Antibody replacements against a SiaC family protein

The target is a SiaC family regulatory phosphoprotein domain-containing protein from Bacteroidota, whose residues carry no prefix: MESLLIQNTEDTPQIDFDLGTGIFSISGRSLPENAIEFYMPILEWIEKVLSETSDKTFVFEIKLEYFNTASSKQLAKMLLMIEKYNDLHNITIRWCYEKEDNDMLVSGNQYSKFLKLKFEFLEY

The starting antibody Fv has heavy (H:) and light (L:) chains, each numbered sequentially: VH: QVQLKQSGPGLVQPSQSLSITCTVSGFSLKSYAIHWVRQSPGKGLEWLGLIERRGYTNYSPAFISRLSISEDNSKSQVFFKMNSLQADDTAIYFCARYIGGIFDYGADYWGQGTSVTVSS VL: DIVMTQSQKFMSTTVGDRVSITCKASQNVENYLAWYQQKPGQSPKLLIYSASNRHTGVPDRFTGSGSGTDFTLTISNMQSEDLADYFCQQSYDDNSYTFGGGTKLEIK

Computed backbone of the complex, before any changes:
């Protein structure tokens, strides 16, 4: 298994999932032309890592300036899938939001209320 | 209290453009998406496109070459423009408020509809 | 595009009956399925979201069920005000948001 790196574009986020540090970062803007197609390999990679290991410490860092409705559905699928493995690992969801971006903070809180994952909110 | 009010165009000649204004009240365009849907006897309900917060738009592939959706948040208005109309574009055109998120809550409030006839 | 098929274009029923309206997706849409009711001369009204959740104010005689590709809207104890057109819509694919062709309920 290798770390996952996908370079960002103007409309798609950077994916930097570093197995060495256990910090799995999604950053930038998420407006993919086809959100299902963009996120499918990312979700598959995460499930493979989480299902084939145990007792690891992982931080999923979500640092998005913006994400559209289609991306919000894919993020929900991702977080629900991560939750399936919450008992096997020490997992933290680090939700990052800009000080003036109340919509991003609200979005993070919506996810945290429906999931049994540990959320850490970080203002930047 | 939530309302979507649509302008009422009339007849449109073939090859001309259709413009509809959807004026909203009781909610902010900064927080909700507006979807556009049309209805015709031959094709039923057809999703055309959307505009969501921060002005992001998405269009049905069938309409993307001739459809433009924009907004003016200061006037609480969404603008729908479709070019190159033909007879089979005759339909009732709706704007609707759409709530998406972790769970998709659907289009909960609709405009009254704008009846559009493309004259032959 | 994801095609949504409502094979029953017309259904005859009577007040008090149980009516089931079906919707089939051409591919898995998980639970991203909504049902709308539309009466003549009116805009559609949301009934069911996420396949099975009633929208606020919708009577509990309306029940949505199914997931994946096969979905059903059931009306128990049919009332005269339920005579309308019913449409499903998928929201799994944000490039299409396709509707079913509709099912019209009629009195026998």
């Amino acid at each position: 298994m290798e770390s996952l790196l996908i370079q960002n574009t103007e409309d798609t986020p950077q994916i930097d999932f570093d197995l060495g540090t256990g910090i799995f970062s999604i950053s930038g803007r998420s407006l993919p032309e086809n959100a299902i197609e963009f996120y499918m390999p990312i979700l598959e990679w995460i499930e493979k890592v989480l299902s084939e290991t145990s007792d690891k410490t992982f931080v999923f860092e979500i640092k998005l300036e913006y994400f559209n409705t289609a991306s919000s559905k894919q993020l929900a699928k991702m977080l629900l899938m991560i939750e399936k493995y919450n008992d096997l690992h020490n997992i933290t969801i680090r939700w990052c939001y800009e000080k003036e971006d109340n919509d991003m903070l609200v979005s993070g809180n919506q996810y945290s209320k429906f999931l049994k994952l540990k959320f850490e909110f970080l203002e930047y | 209290q939530v309302q979507l009010k649509q302008s009422g165009p009339g007849l449109v000649q073939p090859s001309q453009s259709l413009s509809i204004t959807c004026t909203v009240s009781g909610f902010s365009l900064k927080s909700y998406a507006i979807h556009w849907v049309r209805q015709s006897p031959g094709k039923g309900l057809e999703w055309l496109g959307l505009i969501e917060r921060r002005g992001y738009t998405n269009y049905s592939p069938a309409f993307i070459s001739r459809l433009s959706i924009s907004e003016d948040n200061s006037k609480s208005q969404v603008f729908f423009k479709m070019n190159s109309l033909q007879a089979d574009d005759t339909a009732i055109y709706f704007c609707a408020r759409y709530i998406g998120g972790i769970f998709d809550y659907g289009a909960d409030y609709w405009g009254q509809g704008t009846s559009v006839t493309v004259s032959s | 595009d994801i095609v949504m098929t409502q094979s029953q274009k017309f259904m005859s029923t009577t007040v008090g009956d149980r009516v089931s309206i079906t919707c089939k997706a051409s591919q898995n849409v998980e639970n991203y399925l909504a049902w709308y009711q539309q009466k003549p001369g009116q805009s559609p009204k949301l009934l069911i979201y996420s396949a099975s959740n009633r929208h606020t104010g919708v009577p509990d005689r309306f029940t949505g069920s199914g997931s994946g590709t096969d979905f059903t809207l059931t009306i128990s104890n049919m009332q005269s005000e339920d005579l309308a057109d019913y449409f499903c819509q998928q929201s799994y694919d944000d490039n299409s948001y396709t509707f079913g062709g509709g099912t019209k309920l009629e009195i026998k």

Every structure and every verdict on binding here comes from prediction rather than measurement.

Problem: In CDR-H2, H:E52 hydrogen-bonds to target T69 and rests against N68, while H:Y56 touches L31 and hydrogen-bonds to N68. What do H:E52Y and H:Y56W do together?

Solution: The predicted effect is strongly negative, and the variant cannot be placed reliably. The larger rings may crowd the site and disrupt its hydrogen bonds.

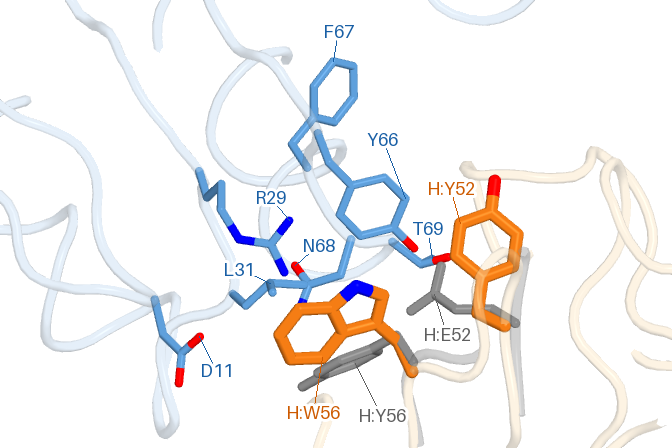
H:E52Y and H:Y56W overlaid on the earlier pose near L31, N68 and T69, with old side chains gray, new ones orange and target residues blue. Dashes in these pictures mark polar contacts in a single prediction; the description keeps to bonds found in a majority of the models.

Problem: What if H:Y56N alone puts a small amide where the ring meets L31 and N68?

Solution: It scores below the parent sequence, with an uncertain pose. Asparagine can hydrogen-bond, but probably lacks the reach and flat surface of tyrosine.

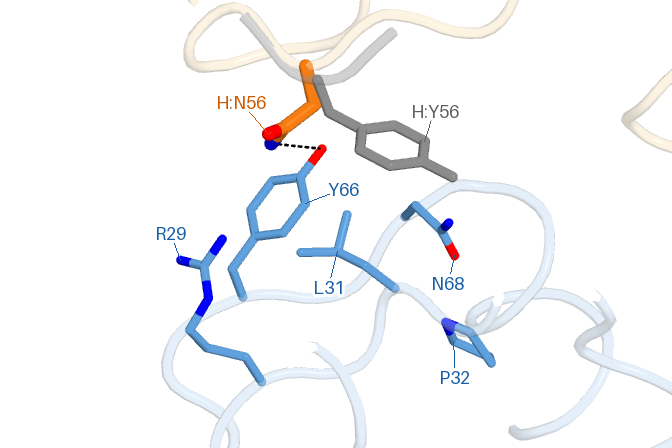
H:Y56N beside R29, L31, Y66 and N68.

Problem: L:Y32 in CDR-L1 lies against the target's helical K73. How does L:Y32H fare?

Solution: The variant is predicted to bind more weakly. Histidine still touches K73, and H:Y56 gains a hydrogen bond to R29, so the contacts do not explain the drop.

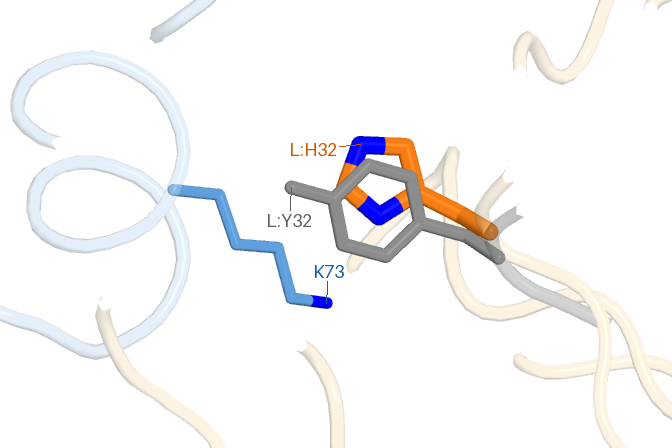
L:Y32H beside K73.

Problem: H:R53 holds Y66 through packing and a backbone hydrogen bond, H:Y56 meets L31 and N68, and H:I102 in CDR-H3 touches Q110, Y111 and F114. What follows from H:R53L, H:Y56R and H:I102L?

Solution: The combination scores far below the parent sequence and finds no dependable pose. Losing H:Y56 may contribute, but the replacements cannot be separated.

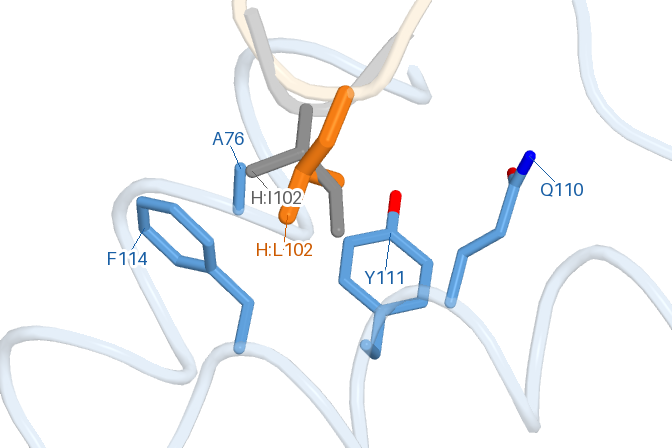
H:I102L among A76, Q110, Y111 and F114.

Problem: In CDR-L3, L:D94 sits against A70, and L:Y97 grazes T69 and K73. What about L:D94E with L:Y97R?

Solution: Predicted binding is much weaker, and the placement is unclear. Arginine might repel K73, or the longer acid might fit poorly beside A70.

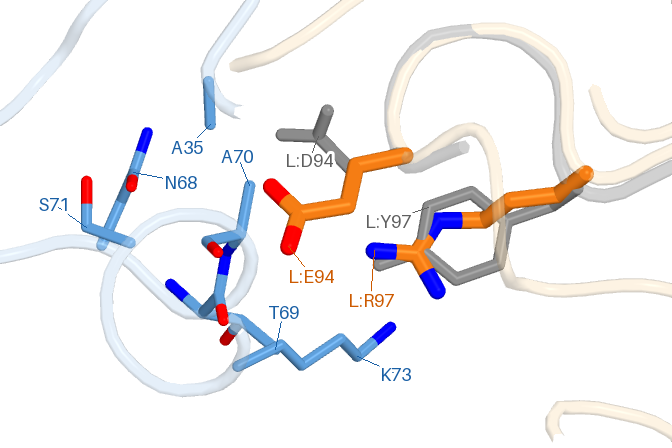
L:D94E and L:Y97R overlaid on the earlier pose near T69, A70 and K73.

Problem: H:R54 touches Y66 and forms a salt bridge with D101, while K73 pairs with H:D104 and leans on L:Y32. How do H:R54V, H:D104M and L:Y32S compare?

Solution: Their predicted effect is negative, with no trustworthy pose. Removing charge pairs and an aromatic contact is a plausible cause, though each one's share is unknown.

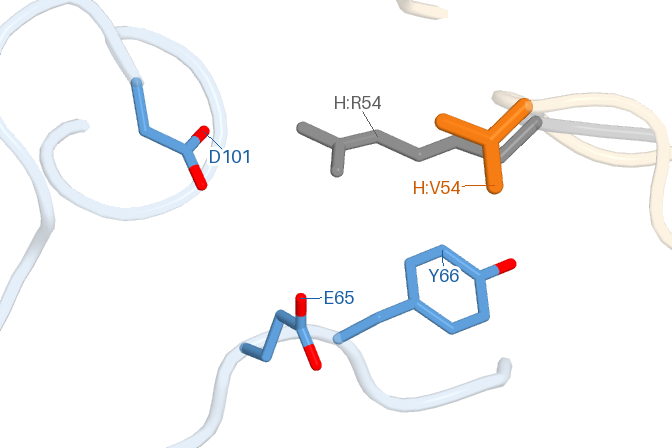
H:R54V near E65, Y66 and D101.

Problem: H:G100 in CDR-H3 only brushes T69. What happens when H:G100N adds a side chain?

Solution: The variant scores above the parent sequence and takes its place. The asparagine makes only glancing contact with Q110, which hardly explains the gain. Replacing a flexible glycine may steady the loop.

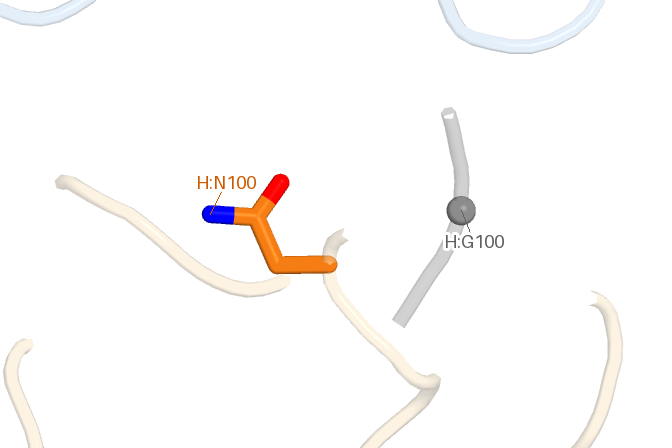
H:G100N, with the old binder overlaid on the new pose.

Problem: Further along CDR-H3, H:Y105 rests on K73. What does H:Y105P do?

Solution: It is predicted to bind far more weakly. Proline makes no lasting target contact and H:F103 loses Y111, although L:D94 and L:Y97 gain contacts with K73. In this sequence, proline's constrained backbone may bend the loop unfavorably.

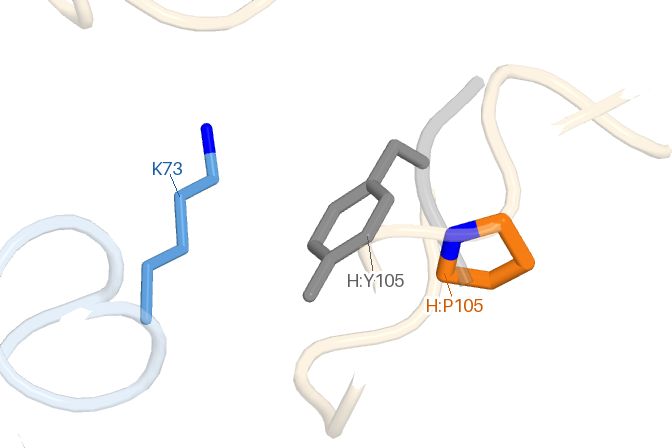
H:Y105P near K73.

Problem: H:F103 nestles against A76, Y111 and F114, and H:Y105 against K73. How does H:F103I with H:Y105G perform?

Solution: The pair scores below the parent sequence. Isoleucine keeps only F114, and glycine loses K73. New contacts from H:R53 to the F67 backbone, H:I102 to F114 and H:D104 to K73 apparently fail to make up for the missing rings.

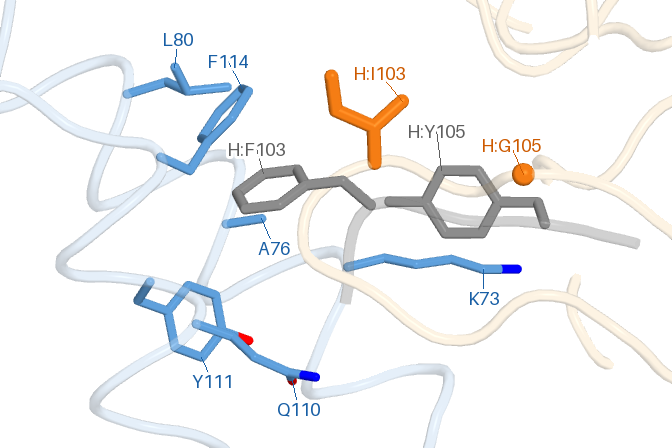
H:F103I and H:Y105G with K73, A76, Y111 and F114.

Problem: H:E52 now hydrogen-bonds to Y66 and T69, H:G101 has no regular partner, and L:Y92 touches I36. What comes of H:E52R, H:G101Q and L:Y92R?

Solution: The predicted effect is sharply negative, leaving the pose unresolved. Arginine cannot accept hydrogen bonds as glutamate does and probably suits the nonpolar I36 poorly, but neither cause is isolated.

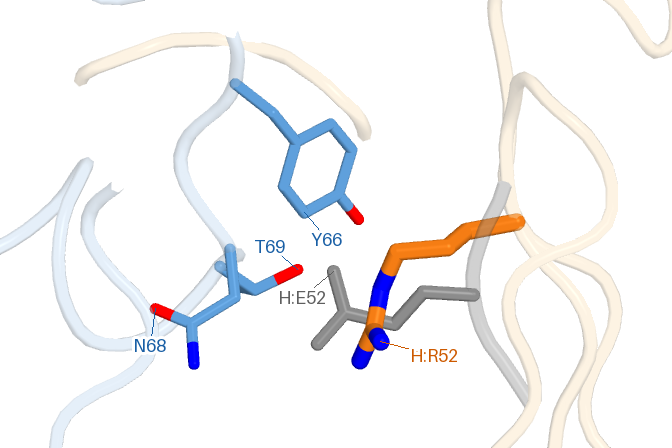
H:E52R near Y66, N68 and T69.

Problem: H:Y56 now hydrogen-bonds to R29 and covers L31 and Y66, H:F103 meets A76, Y111 and F114, and L:N95 skims E33. Where do H:Y56I, H:F103L and L:N95K lead?

Solution: The variant scores far below the parent sequence, without a reliable placement. Every variant lacking H:Y56 has fallen back, which suggests that its ring and hydroxyl suit these target loops.

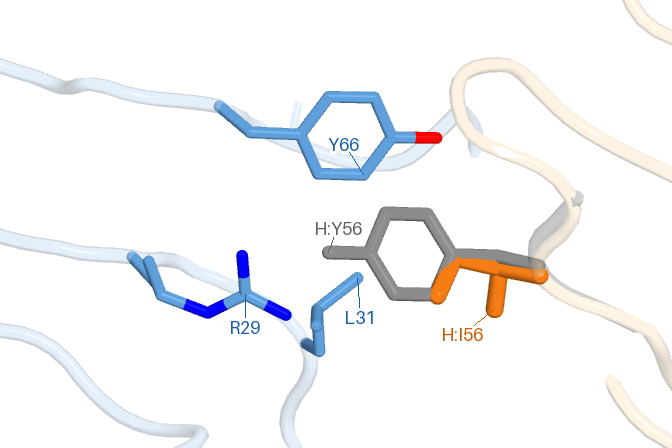
H:Y56I beside R29, L31 and Y66.

Problem: H:Y98 in CDR-H3 has no consistent target contact. Does H:Y98Q matter?

Solution: The predicted effect is about neutral, so the parent sequence stays. Glutamine also finds no partner, and a new hydrogen bond from H:S31 to D103 brings no evident benefit.

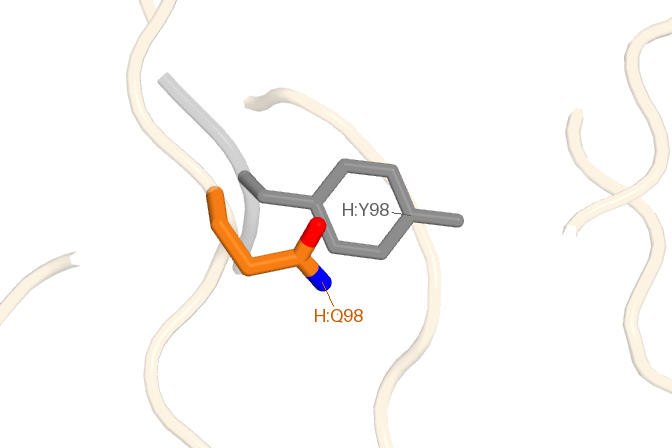
The replacement H:Y98Q.

Problem: H:I102 touches Q110 and Y111, the L:S91 backbone hydrogen-bonds to K73, and H:Y98 remains unengaged. What if H:Y98Q comes with H:I102V and L:S91L?

Solution: This variant is predicted to bind more tightly and becomes the parent sequence. Valine retains Q110 and Y111 and adds S107, and the backbones of H:V102 and H:N100 hydrogen-bond to Q110. L:L91 keeps the backbone bond to K73, and H:S31 again bonds to D103. The smaller valine may let the loop settle closer to the helix, though it is not tested alone.

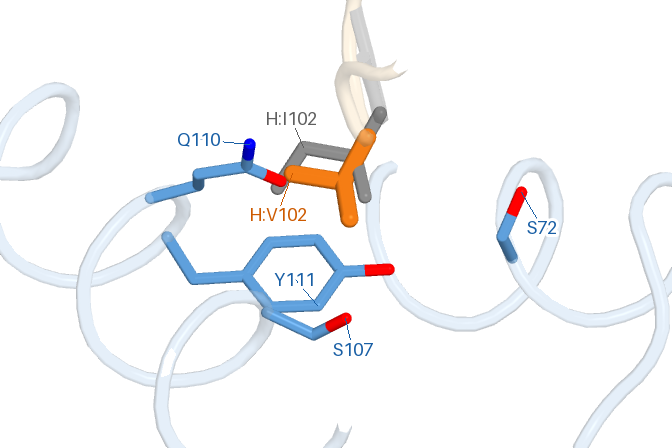
H:I102V among S72, S107, Q110 and Y111.

Problem: H:G101 now brushes Q110, and H:Y105 still rests on K73. What do H:G101N and H:Y105P do here?

Solution: The predicted effect is positive, and both are kept. Proline lies against T69 and K73, while H:N101 still only grazes Q110. Hydrogen bonds form from H:Q98 to T69 and from the H:N100 side chain to Q110, and H:R54 gains a salt bridge with E65. Since the same proline was costly earlier, its fit probably depends on H:N101, on the replacements adopted in between, or on both.

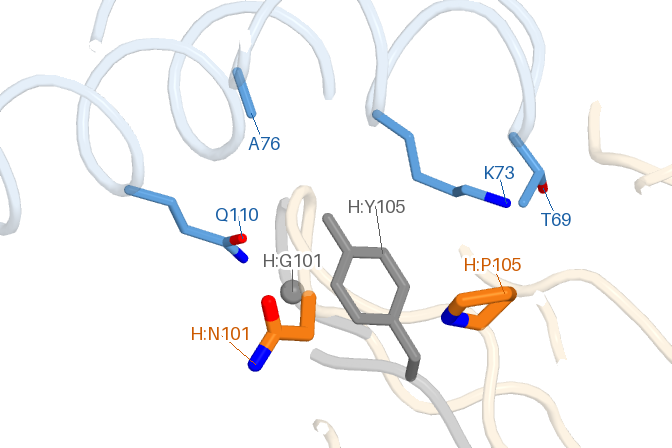
H:G101N and H:Y105P with T69, K73, A76 and Q110.

Problem: Neither H:A33 in CDR-H1 nor H:D104, once paired with K73, now holds a steady contact. What do H:A33P and H:D104Y bring?

Solution: They score above the parent sequence and are carried forward. Proline just reaches T69, tyrosine finds no stable partner, and H:E52 loses its hydrogen bond to Y66. These contacts leave the gain unexplained, though a change in loop shape is possible.

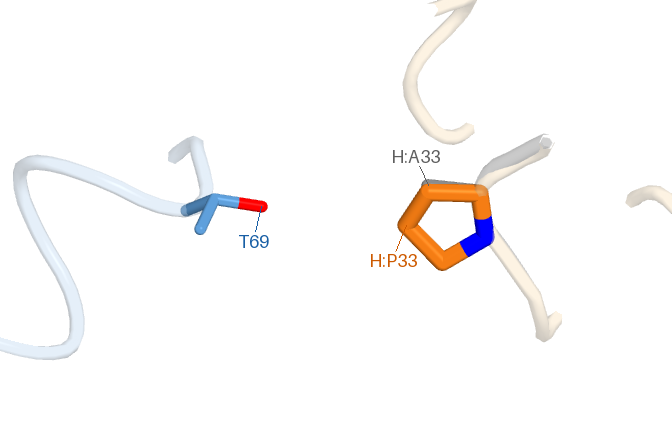
H:A33P near T69.

The best design combines H:A33P, H:Y98Q, H:G100N, H:G101N, H:I102V, H:D104Y, H:Y105P and L:S91L. It scores far above the start, with a confidently predicted interface: VH: QVQLKQSGPGLVQPSQSLSITCTVSGFSLKSYPIHWVRQSPGKGLEWLGLIERRGYTNYSPAFISRLSISEDNSKSQVFFKMNSLQADDTAIYFCARQINNVFYPGADYWGQGTSVTVSS VL: DIVMTQSQKFMSTTVGDRVSITCKASQNVENYLAWYQQKPGQSPKLLIYSASNRHTGVPDRFTGSGSGTDFTLTISNMQSEDLADYFCQQLYDDNSYTFGGGTKLEIK

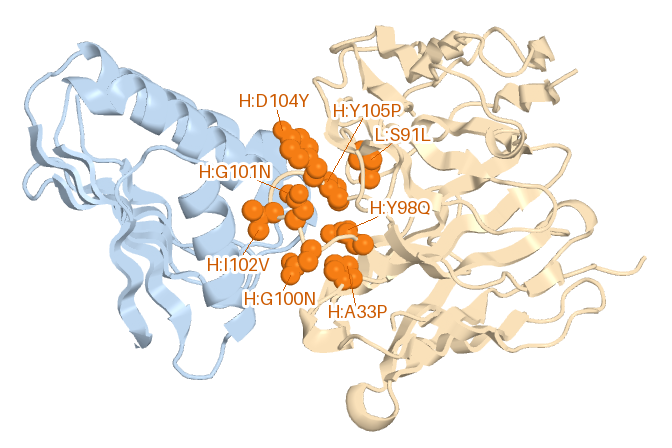
The final complex, with the target pale blue, the binder pale orange and side chains that differ from the start as orange spheres.

Against the target's loops, the predictions favor preserving CDR-H2. That means a hydrogen-bond acceptor at H:E52 for T69, at the start of the neighboring helix, a hydroxyl-bearing ring at H:Y56 for R29, L31 and Y66, the H:R53 backbone bonded to Y66, and a positive charge at H:R54 for D101.

Against the helices, they favor a small branched H:V102 beside S107, Q110 and Y111, an aromatic H:F103 on A76, Y111 and F114, and amides at H:Q98 and H:N100 for T69 and Q110. K73 is surrounded by the L:Y32 ring, the acidic L:D94, H:P105 and the backbones of L:L91 and L:Y92, while L:E30 pairs with K77.

The predictions disfavor replacing H:Y56 or shrinking L:Y32 and, on evidence from combined replacements only, putting bulk at H:E52, removing the H:F103 ring or adding positive charge to CDR-L3. They favor H:P105 only alongside other changes, so a replacement that scores poorly in one loop setting can deserve another try in a different one.